Student: The target is a helix-turn-helix protein from Microbacteriaceae, possibly just one domain: MTTTIRVGKFRDLGAIIKAVRESRGIRQEDLAEQLAMSRNYLQDLEKGKPTLYITRLFRAMNVLGITVSVTYTLKREIHPPAERPEAPEAIDRD

The starting binder is this nanobody: DVQLVESGGGLVQPGGSLRLSCAASESISNIAILAWYRQGPGEQRELVAVIFISGSTNYADSVKGRFTISRDNAKNMVYLLMSNLRPEDTAVYYCNRESYKPWGQGTQVTVSS

Folding the sequences together gives this model.
């Protein structure tokens, strides 16, 4: 399912990153390794701990009335993805 | 896996109010994003309201100012307070986390005179 959300705070981007990672069954440790960062750094990112650069970026955008919308896709099934027939989506077909 | 069960739907008159409840089978304290969706007759499911772990909220334009999403981490509950209800709010309402979980059965809200 594709979702678009307006984001005014960097910490909510971190929450979206966590939600997308979890929806795909990706462990925090494994994503951190793929991104060549420590697990603690990824954990801080998902908790929304911005750098000074990011803080200043969001402050500038907020002052100027610039908004950010984020579009992302969540997987609604757990990660043996091929085993479930498309019944959840088919049930939702009304 | 957390289970989310919706309740609190019913038949109401236009201008009325309802509070929907979503009971979680385990702690929601670490769930980053919780949301309410709805699906009206012959319509696609649409996002109604979102609450982040930070407490930030987002609403569909059609419900802004009338609906309030909240979470109670101590009781493992998510709520949708709906006020000034209109016939076009008639739908099955679904609670879900913004990650990997199948849809529940939902709770029916019918707004009719």
């Amino acid at each position: 399912m594709t979702t678009t959300i307006r984001v005014g705070k960097f910490r909510d981007l971190g929450a979206i990153i966590k939600a997308v990672r979890e929806s795909r069954g990706i462990r925090q440790e494994d994503l951190a390794e793929q991104l060549a960062m420590s697990r603690n750094y990824l954990q801080d990112l998902e908790k929304g701990k911005p750098t000074l650069y990011i803080t200043r970026l969001f402050r500038a955008m907020n002052v100027l009335g610039i908004t950010v919308s984020v579009t992302y896709t969540l997987k609604r099934e757990i990660h043996p993805p091929a085993e479930r027939p498309e019944a959840p989506e088919a049930i939702d077909r009304d | 896996d957390v289970q989310l069960v919706e309740s609190g739907g019913g038949l109401v008159q236009p201008g009325g109010s309802l509070r929907l409840s979503c009971a979680a089978s385990e702690s929601i304290s670490n769930i980053a994003i919780l949301a309410w969706y709805r699906q009206g007759p012959g319509e696609q499911r649409e996002l109604v309201a979102v609450i982040f772990i930070s407490g930030s909220t987002n609403y569909a334009d059609s419900v802004k100012g009338r609906f309030t999403i909240s979470r109670d981490n101590a009781k493992n509950m998510v709520y949708l307070l709906m006020s000034n209800l209109r016939p076009e709010d008639t739908a099955v309402y679904y609670c879900n986390r913004e990650s990997y979980k199948p849809w529940g059965q939902g709770t029916q809200v019918t707004v009719s005179s």

Where do they meet?

Tutor: Numbering each chain sequentially, the site spans the target's N-terminal strand and loop, a helix carrying Asp12, Ala15 and Ile16, and the stretch around Leu74 and Arg76. The binder's Ile33 and Phe52 rest on that helix, its Ser54 and Ser56 hydrogen-bond to Asp12, and its CDR3 reaches Arg76. All structures and binding effects here are inferred by computation, not measured.

Student: Is there any binding benefit from S56E?

Tutor: None, it is predicted to be a major liability. The binder's Ser56, in CDR2, hydrogen-bonds to the target's Asp12, whereas the glutamate mutant has no reliable placement. A longer, negative side chain probably clashes with that aspartate.

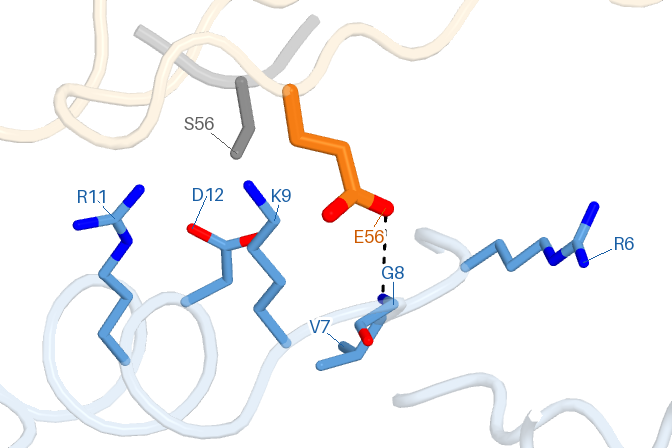
S56E near the target's Lys9 and Asp12, with the old side chain gray, the new one orange and target residues blue. Each close-up shows one of several predicted models, with close polar atoms joined by dashes; the text follows the consensus of the predictions, so the two can differ.

Student: Does the S56W mutant retain less affinity than the current lead?

Tutor: Yes, far less is predicted, again without a trustworthy pose. Tryptophan is uncharged, so bulk alone may prevent a fit where serine meets the target's Asp12.

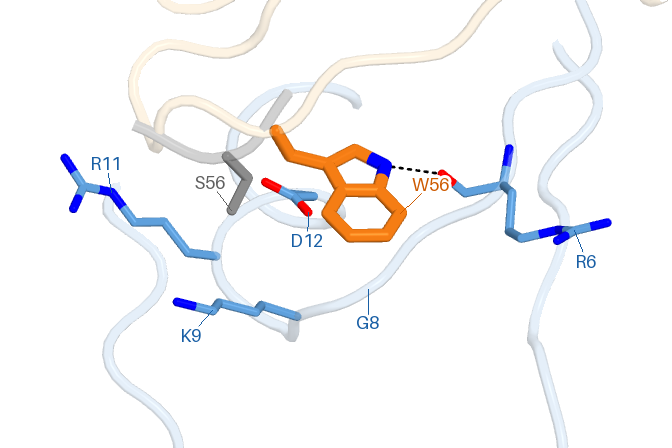
S56W beside the target's Gly8, Lys9 and Asp12.

Student: Would S99Y bind less well?

Tutor: Yes, less well in the prediction. In CDR3, the backbone of Ser99 hydrogen-bonds to the target's Arg76, while tyrosine leans on the target's Ala19 instead. The binder shifts, and its Tyr37, Arg97 and Glu98 lose their bonds to Arg76, apparently with too little in return.

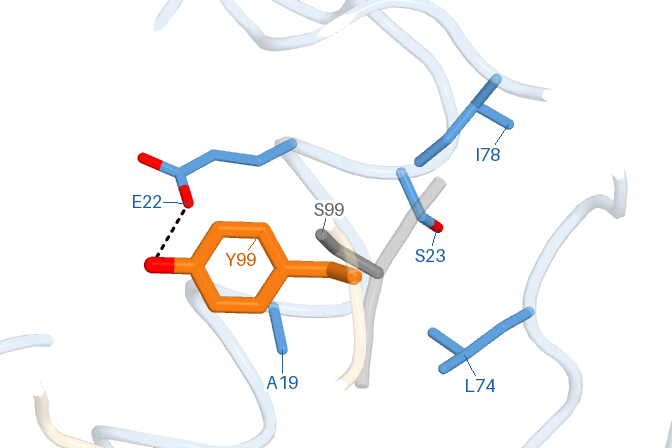
S99Y with the target's Ala19, Glu22 and Ser23.

Student: I'm worried N58P might wreck binding. Should I be?

Tutor: No, predicted binding stays about level. Proline keeps this CDR2 position against the target's Ile5 but loses asparagine's hydrogen bond to the Arg6 backbone. The binder's Arg97 and Glu98 also release the target's Arg76. The contacts don't explain why this costs so little, and the starting design remains the lead.

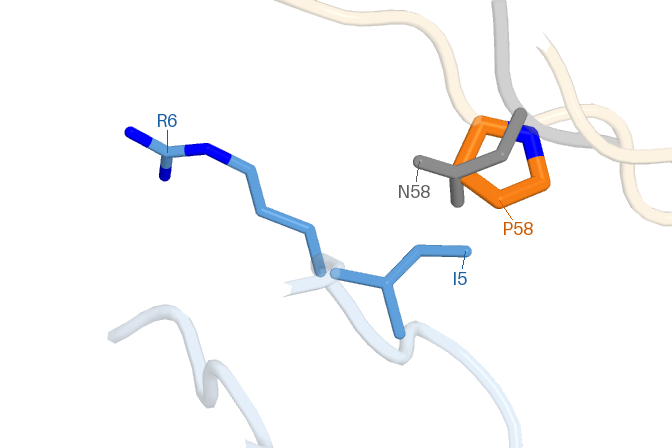
N58P next to the target's Ile5 and Arg6.

Student: Suppose E98L is introduced. What happens to binding?

Tutor: It likely improves. Glu98, in CDR3, touches the target's Leu74 and forms a salt bridge with Arg76, whereas leucine settles against the target's Ile5 and Ala19. In the shifted pose, the binder's Ser99 gains a hydrogen bond to the target's Tyr72, while its Tyr37 and Val50 lose contacts. Covering nonpolar surface may be worth more than the charge pair. This becomes the current lead.

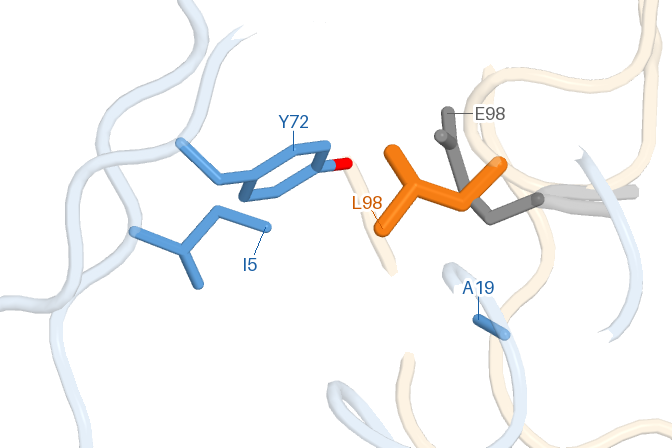
E98L with the target's Ile5, Ala19 and Tyr72, the old binder overlaid on the new pose.

Student: Does S99H bring any benefit on top of that?

Tutor: No predicted benefit, and no harm. Histidine keeps serine's hydrogen bond to the target's Tyr72 and adds packing against Thr3, Tyr72 and Leu74. The binder's Ser54 gains a backbone bond to the target's Lys9, but its Ile33 leaves Ala19 and its Leu98 leaves Ile5. These changes may cancel, and the lead keeps serine.

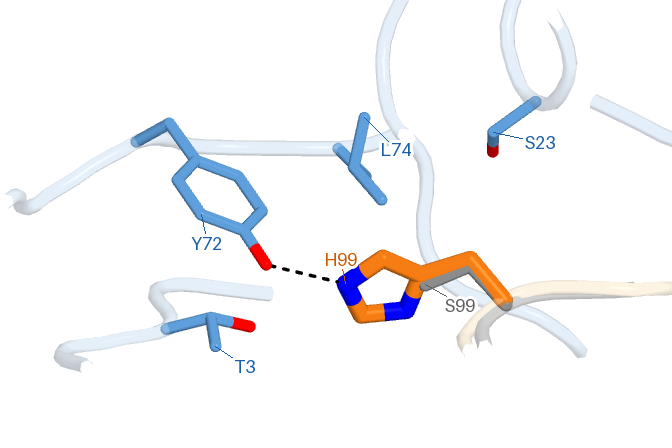
S99H with the target's Thr3, Tyr72 and Leu74, the old binder overlaid on the new pose.

Student: Does the S56T mutant retain less affinity?

Tutor: No, about the same is expected. Threonine preserves the hydrogen bond to the target's Asp12 and also presses against it, while the binder's Asn58 slips off the target's Ile5. The extra methyl seems tolerated, but is not carried forward.

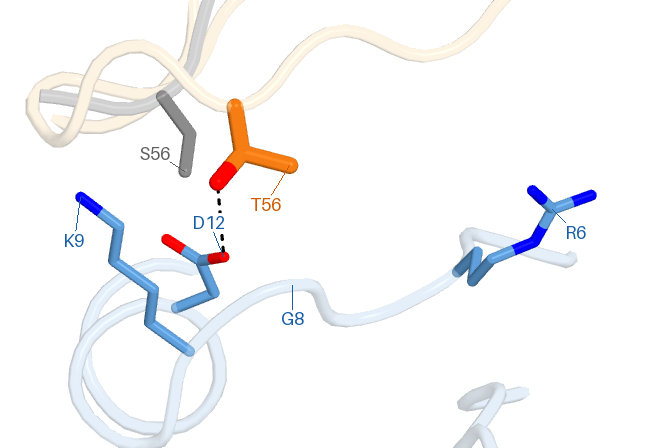
S56T near the target's Gly8 and Asp12.

Student: Would I53S/S99H bind less well than the current lead?

Tutor: No, it is predicted to bind better, and takes over as lead. Ile53, in CDR2, has no steady target contact, but with serine there the backbone hydrogen-bonds to the target's Arg11. His99 again engages Thr3, Tyr72 and Leu74, and the binder's Ser54 bonds to Lys9. The binder's Ala32, Ile33 and Arg97 give up contacts with the target's Ala15, Ala19 and Glu22, respectively. Since S99H alone is neutral, I53S appears to make the difference, perhaps by letting CDR2 settle, though it may need the histidine.

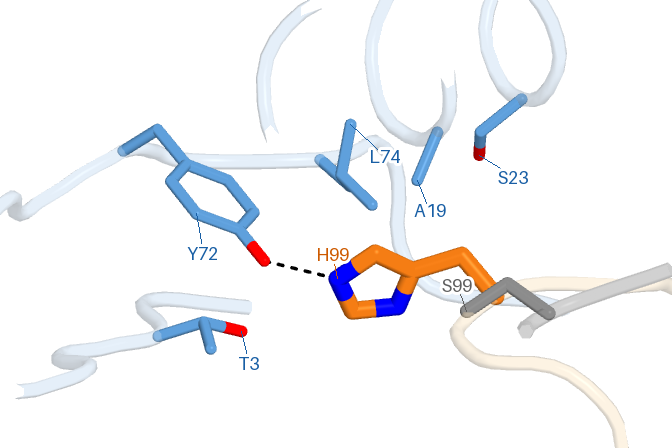
S99H among the target's Thr3, Tyr72 and Leu74.

Student: Should I worry about S56T in this background?

Tutor: No, it should enhance binding. Threonine holds the bond to the target's Asp12 and now also nestles against Val7 and Gly8, although the binder's Ser54 loses its backbone bond to Lys9. The altered pose probably gives the methyl a surface it missed before. Thr56 joins the lead.

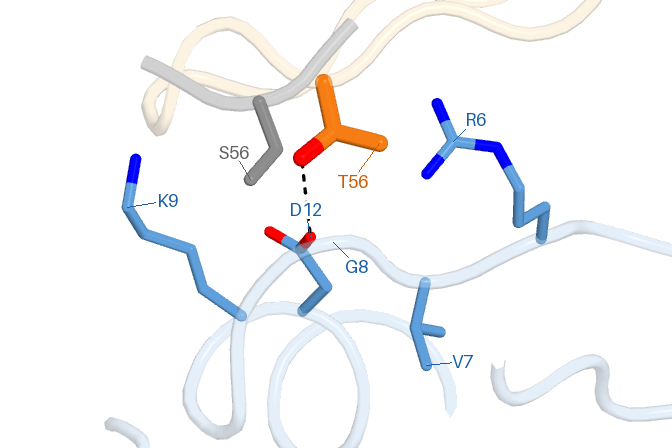
S56T with the target's Val7, Gly8 and Asp12.

Student: Suppose we introduce T56S/K101P. What then?

Tutor: Binding probably weakens. Serine keeps the bond to the target's Asp12 but loses Val7 and Gly8, while the binder's Ser54 regains its bond to Lys9. In CDR3, Lys101 only grazes the target, as does proline. The lost packing is a plausible cause, but proline may contribute.

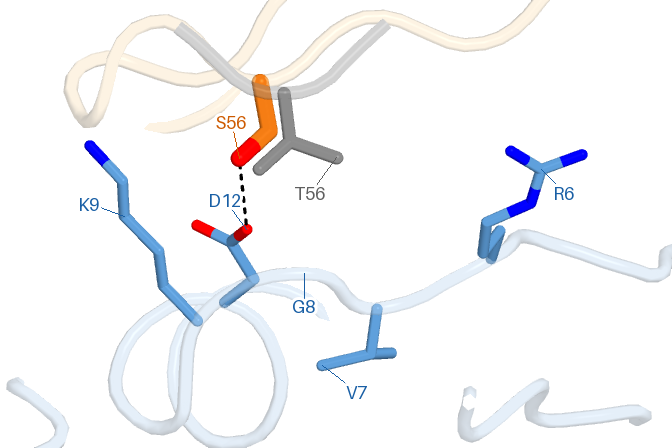
T56S with the target's Val7, Gly8 and Asp12.

Student: Any benefit from I33V/N58P?

Tutor: None, a large loss is predicted. In CDR1, Ile33 touches the target's Ala15 and Ile16, but the shorter valine reaches only Ala15. Pro58 still touches the target's Arg6, yet loses the backbone bond and Ile5. The binder's Leu47 and Leu98 move onto Ile5, and its Lys64 comes near the like-charged Arg6. N58P is neutral in the starting design, but that background differs, so neither substitution can be singled out.

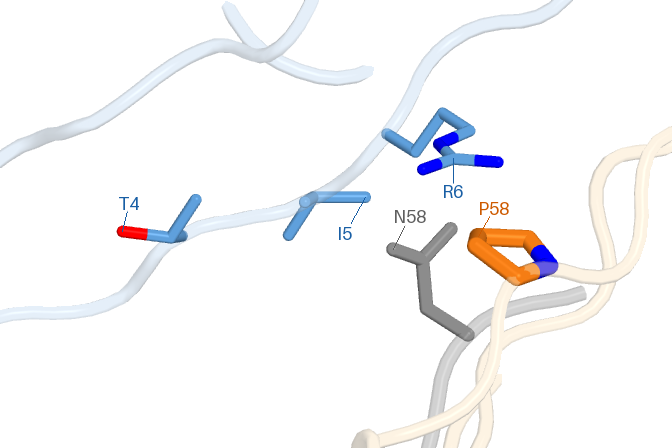
N58P beside the target's Thr4, Ile5 and Arg6.

Student: Does T56I retain less affinity than the current lead?

Tutor: Yes, much less by prediction. Isoleucine is branched like threonine but lacks the hydroxyl. It lies against the target's Arg6 and Gly8 with no bond to Asp12, and the binder's Ser54 stops packing on Lys9 and Arg11. Nonpolar contact apparently cannot replace that hydrogen bond.

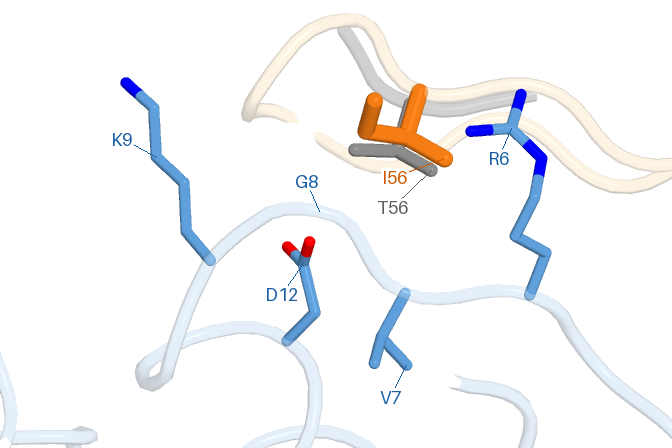
T56I near the target's Arg6, Gly8 and Asp12.

Student: Would H99T bind less well?

Tutor: Yes, the modelled binding is weaker. Threonine still touches the target's Tyr72 and Leu74, but its hydrogen bond goes to the Ala19 backbone instead of Tyr72. The binder's Leu98 regains the target's Ile5, seemingly without compensating. Both serine and histidine can bond to Tyr72, which suggests that this partner matters.

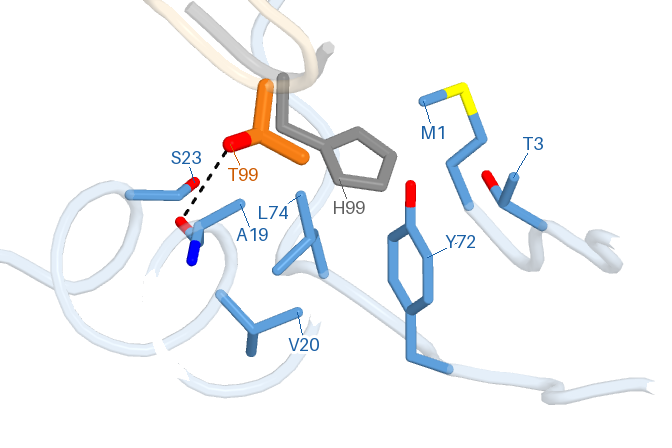
H99T with the target's Ala19, Tyr72 and Leu74.

Student: Might T56L wreck binding?

Tutor: Yes, it is predicted to worsen sharply, with no credible pose. Leucine cannot reproduce threonine's bond to the target's Asp12, and is probably too large to tuck against Val7 and Gly8.

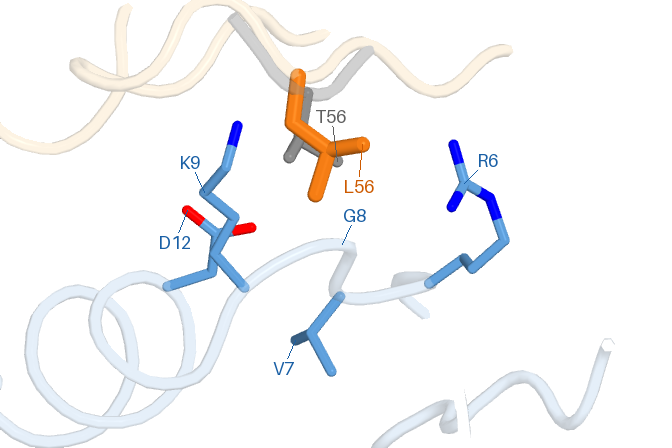
T56L near the target's Val7, Gly8 and Asp12, the mutant overlaid on the earlier design's pose.

Student: What would I33N/N58I do to binding?

Tutor: It would probably weaken greatly. No dependable pose emerges, so the new contacts are unknown. Asparagine puts a polar group where Ile33 covers the target's Ala15 and Ile16, and isoleucine lacks the amide suited to bonding with the target's Arg6 backbone. Either or both could be responsible.

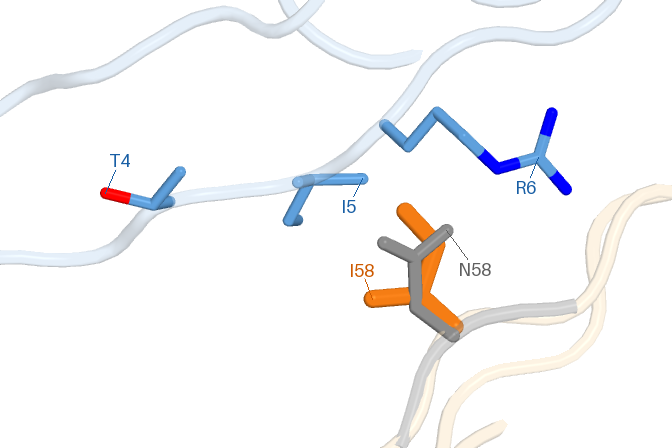
N58I by the target's Ile5 and Arg6, the mutant overlaid on the earlier design's pose.

Student: Is there any benefit from I33Y/S54Y?

Tutor: None, the prediction is far worse, and the binder cannot be placed with confidence. Ile33 fits against the target's helix, while Ser54 touches the target's Lys9 and Arg11 and bonds to Asp12. Large rings may crowd either spot, but their effects cannot be separated.

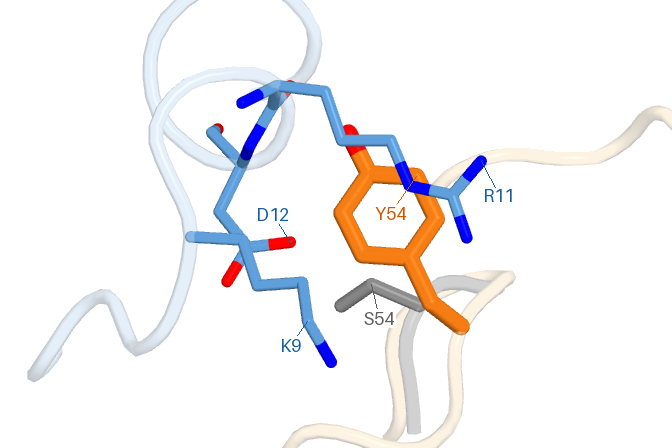
S54Y by the target's Lys9, Arg11 and Asp12, the mutant overlaid on the earlier design's pose.

Student: Which design is best overall?

Tutor: The one carrying I53S/S56T/E98L/S99H, with a confidently modelled interface and far better predicted binding than the start: DVQLVESGGGLVQPGGSLRLSCAASESISNIAILAWYRQGPGEQRELVAVIFSSGTTNYADSVKGRFTISRDNAKNMVYLLMSNLRPEDTAVYYCNRLHYKPWGQGTQVTVSS

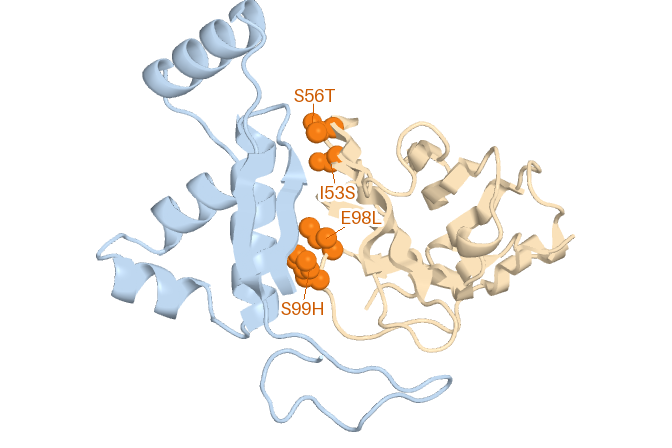
The final complex, with the target pale blue, the binder pale orange and the changed side chains as orange spheres.

Student: So what does this target want from a binder?

Tutor: The predictions favor a nonpolar core, with the binder's Ile33 and Phe52 over the target's Ala15 and Ile16, though Phe52 is never varied. Beside it, they favor small hydroxyl side chains at binder positions 54 and 56, bonding to the target's Asp12, with threonine at 56 also covering Val7 and Gly8. The binder's Asn58 holds the target's Arg6 backbone, and its His99 bonds to Tyr72 and rests on Leu74. Ser53 and Leu98 belong to the favored design without steady final contacts, so they may act through the pose.

The clearest thing to avoid is a bulky, acidic or purely nonpolar side chain at binder position 56. Tyrosine and threonine at 99 also fare poorly where tried, and changing Ile33 looks risky, although that evidence comes only from paired substitutions.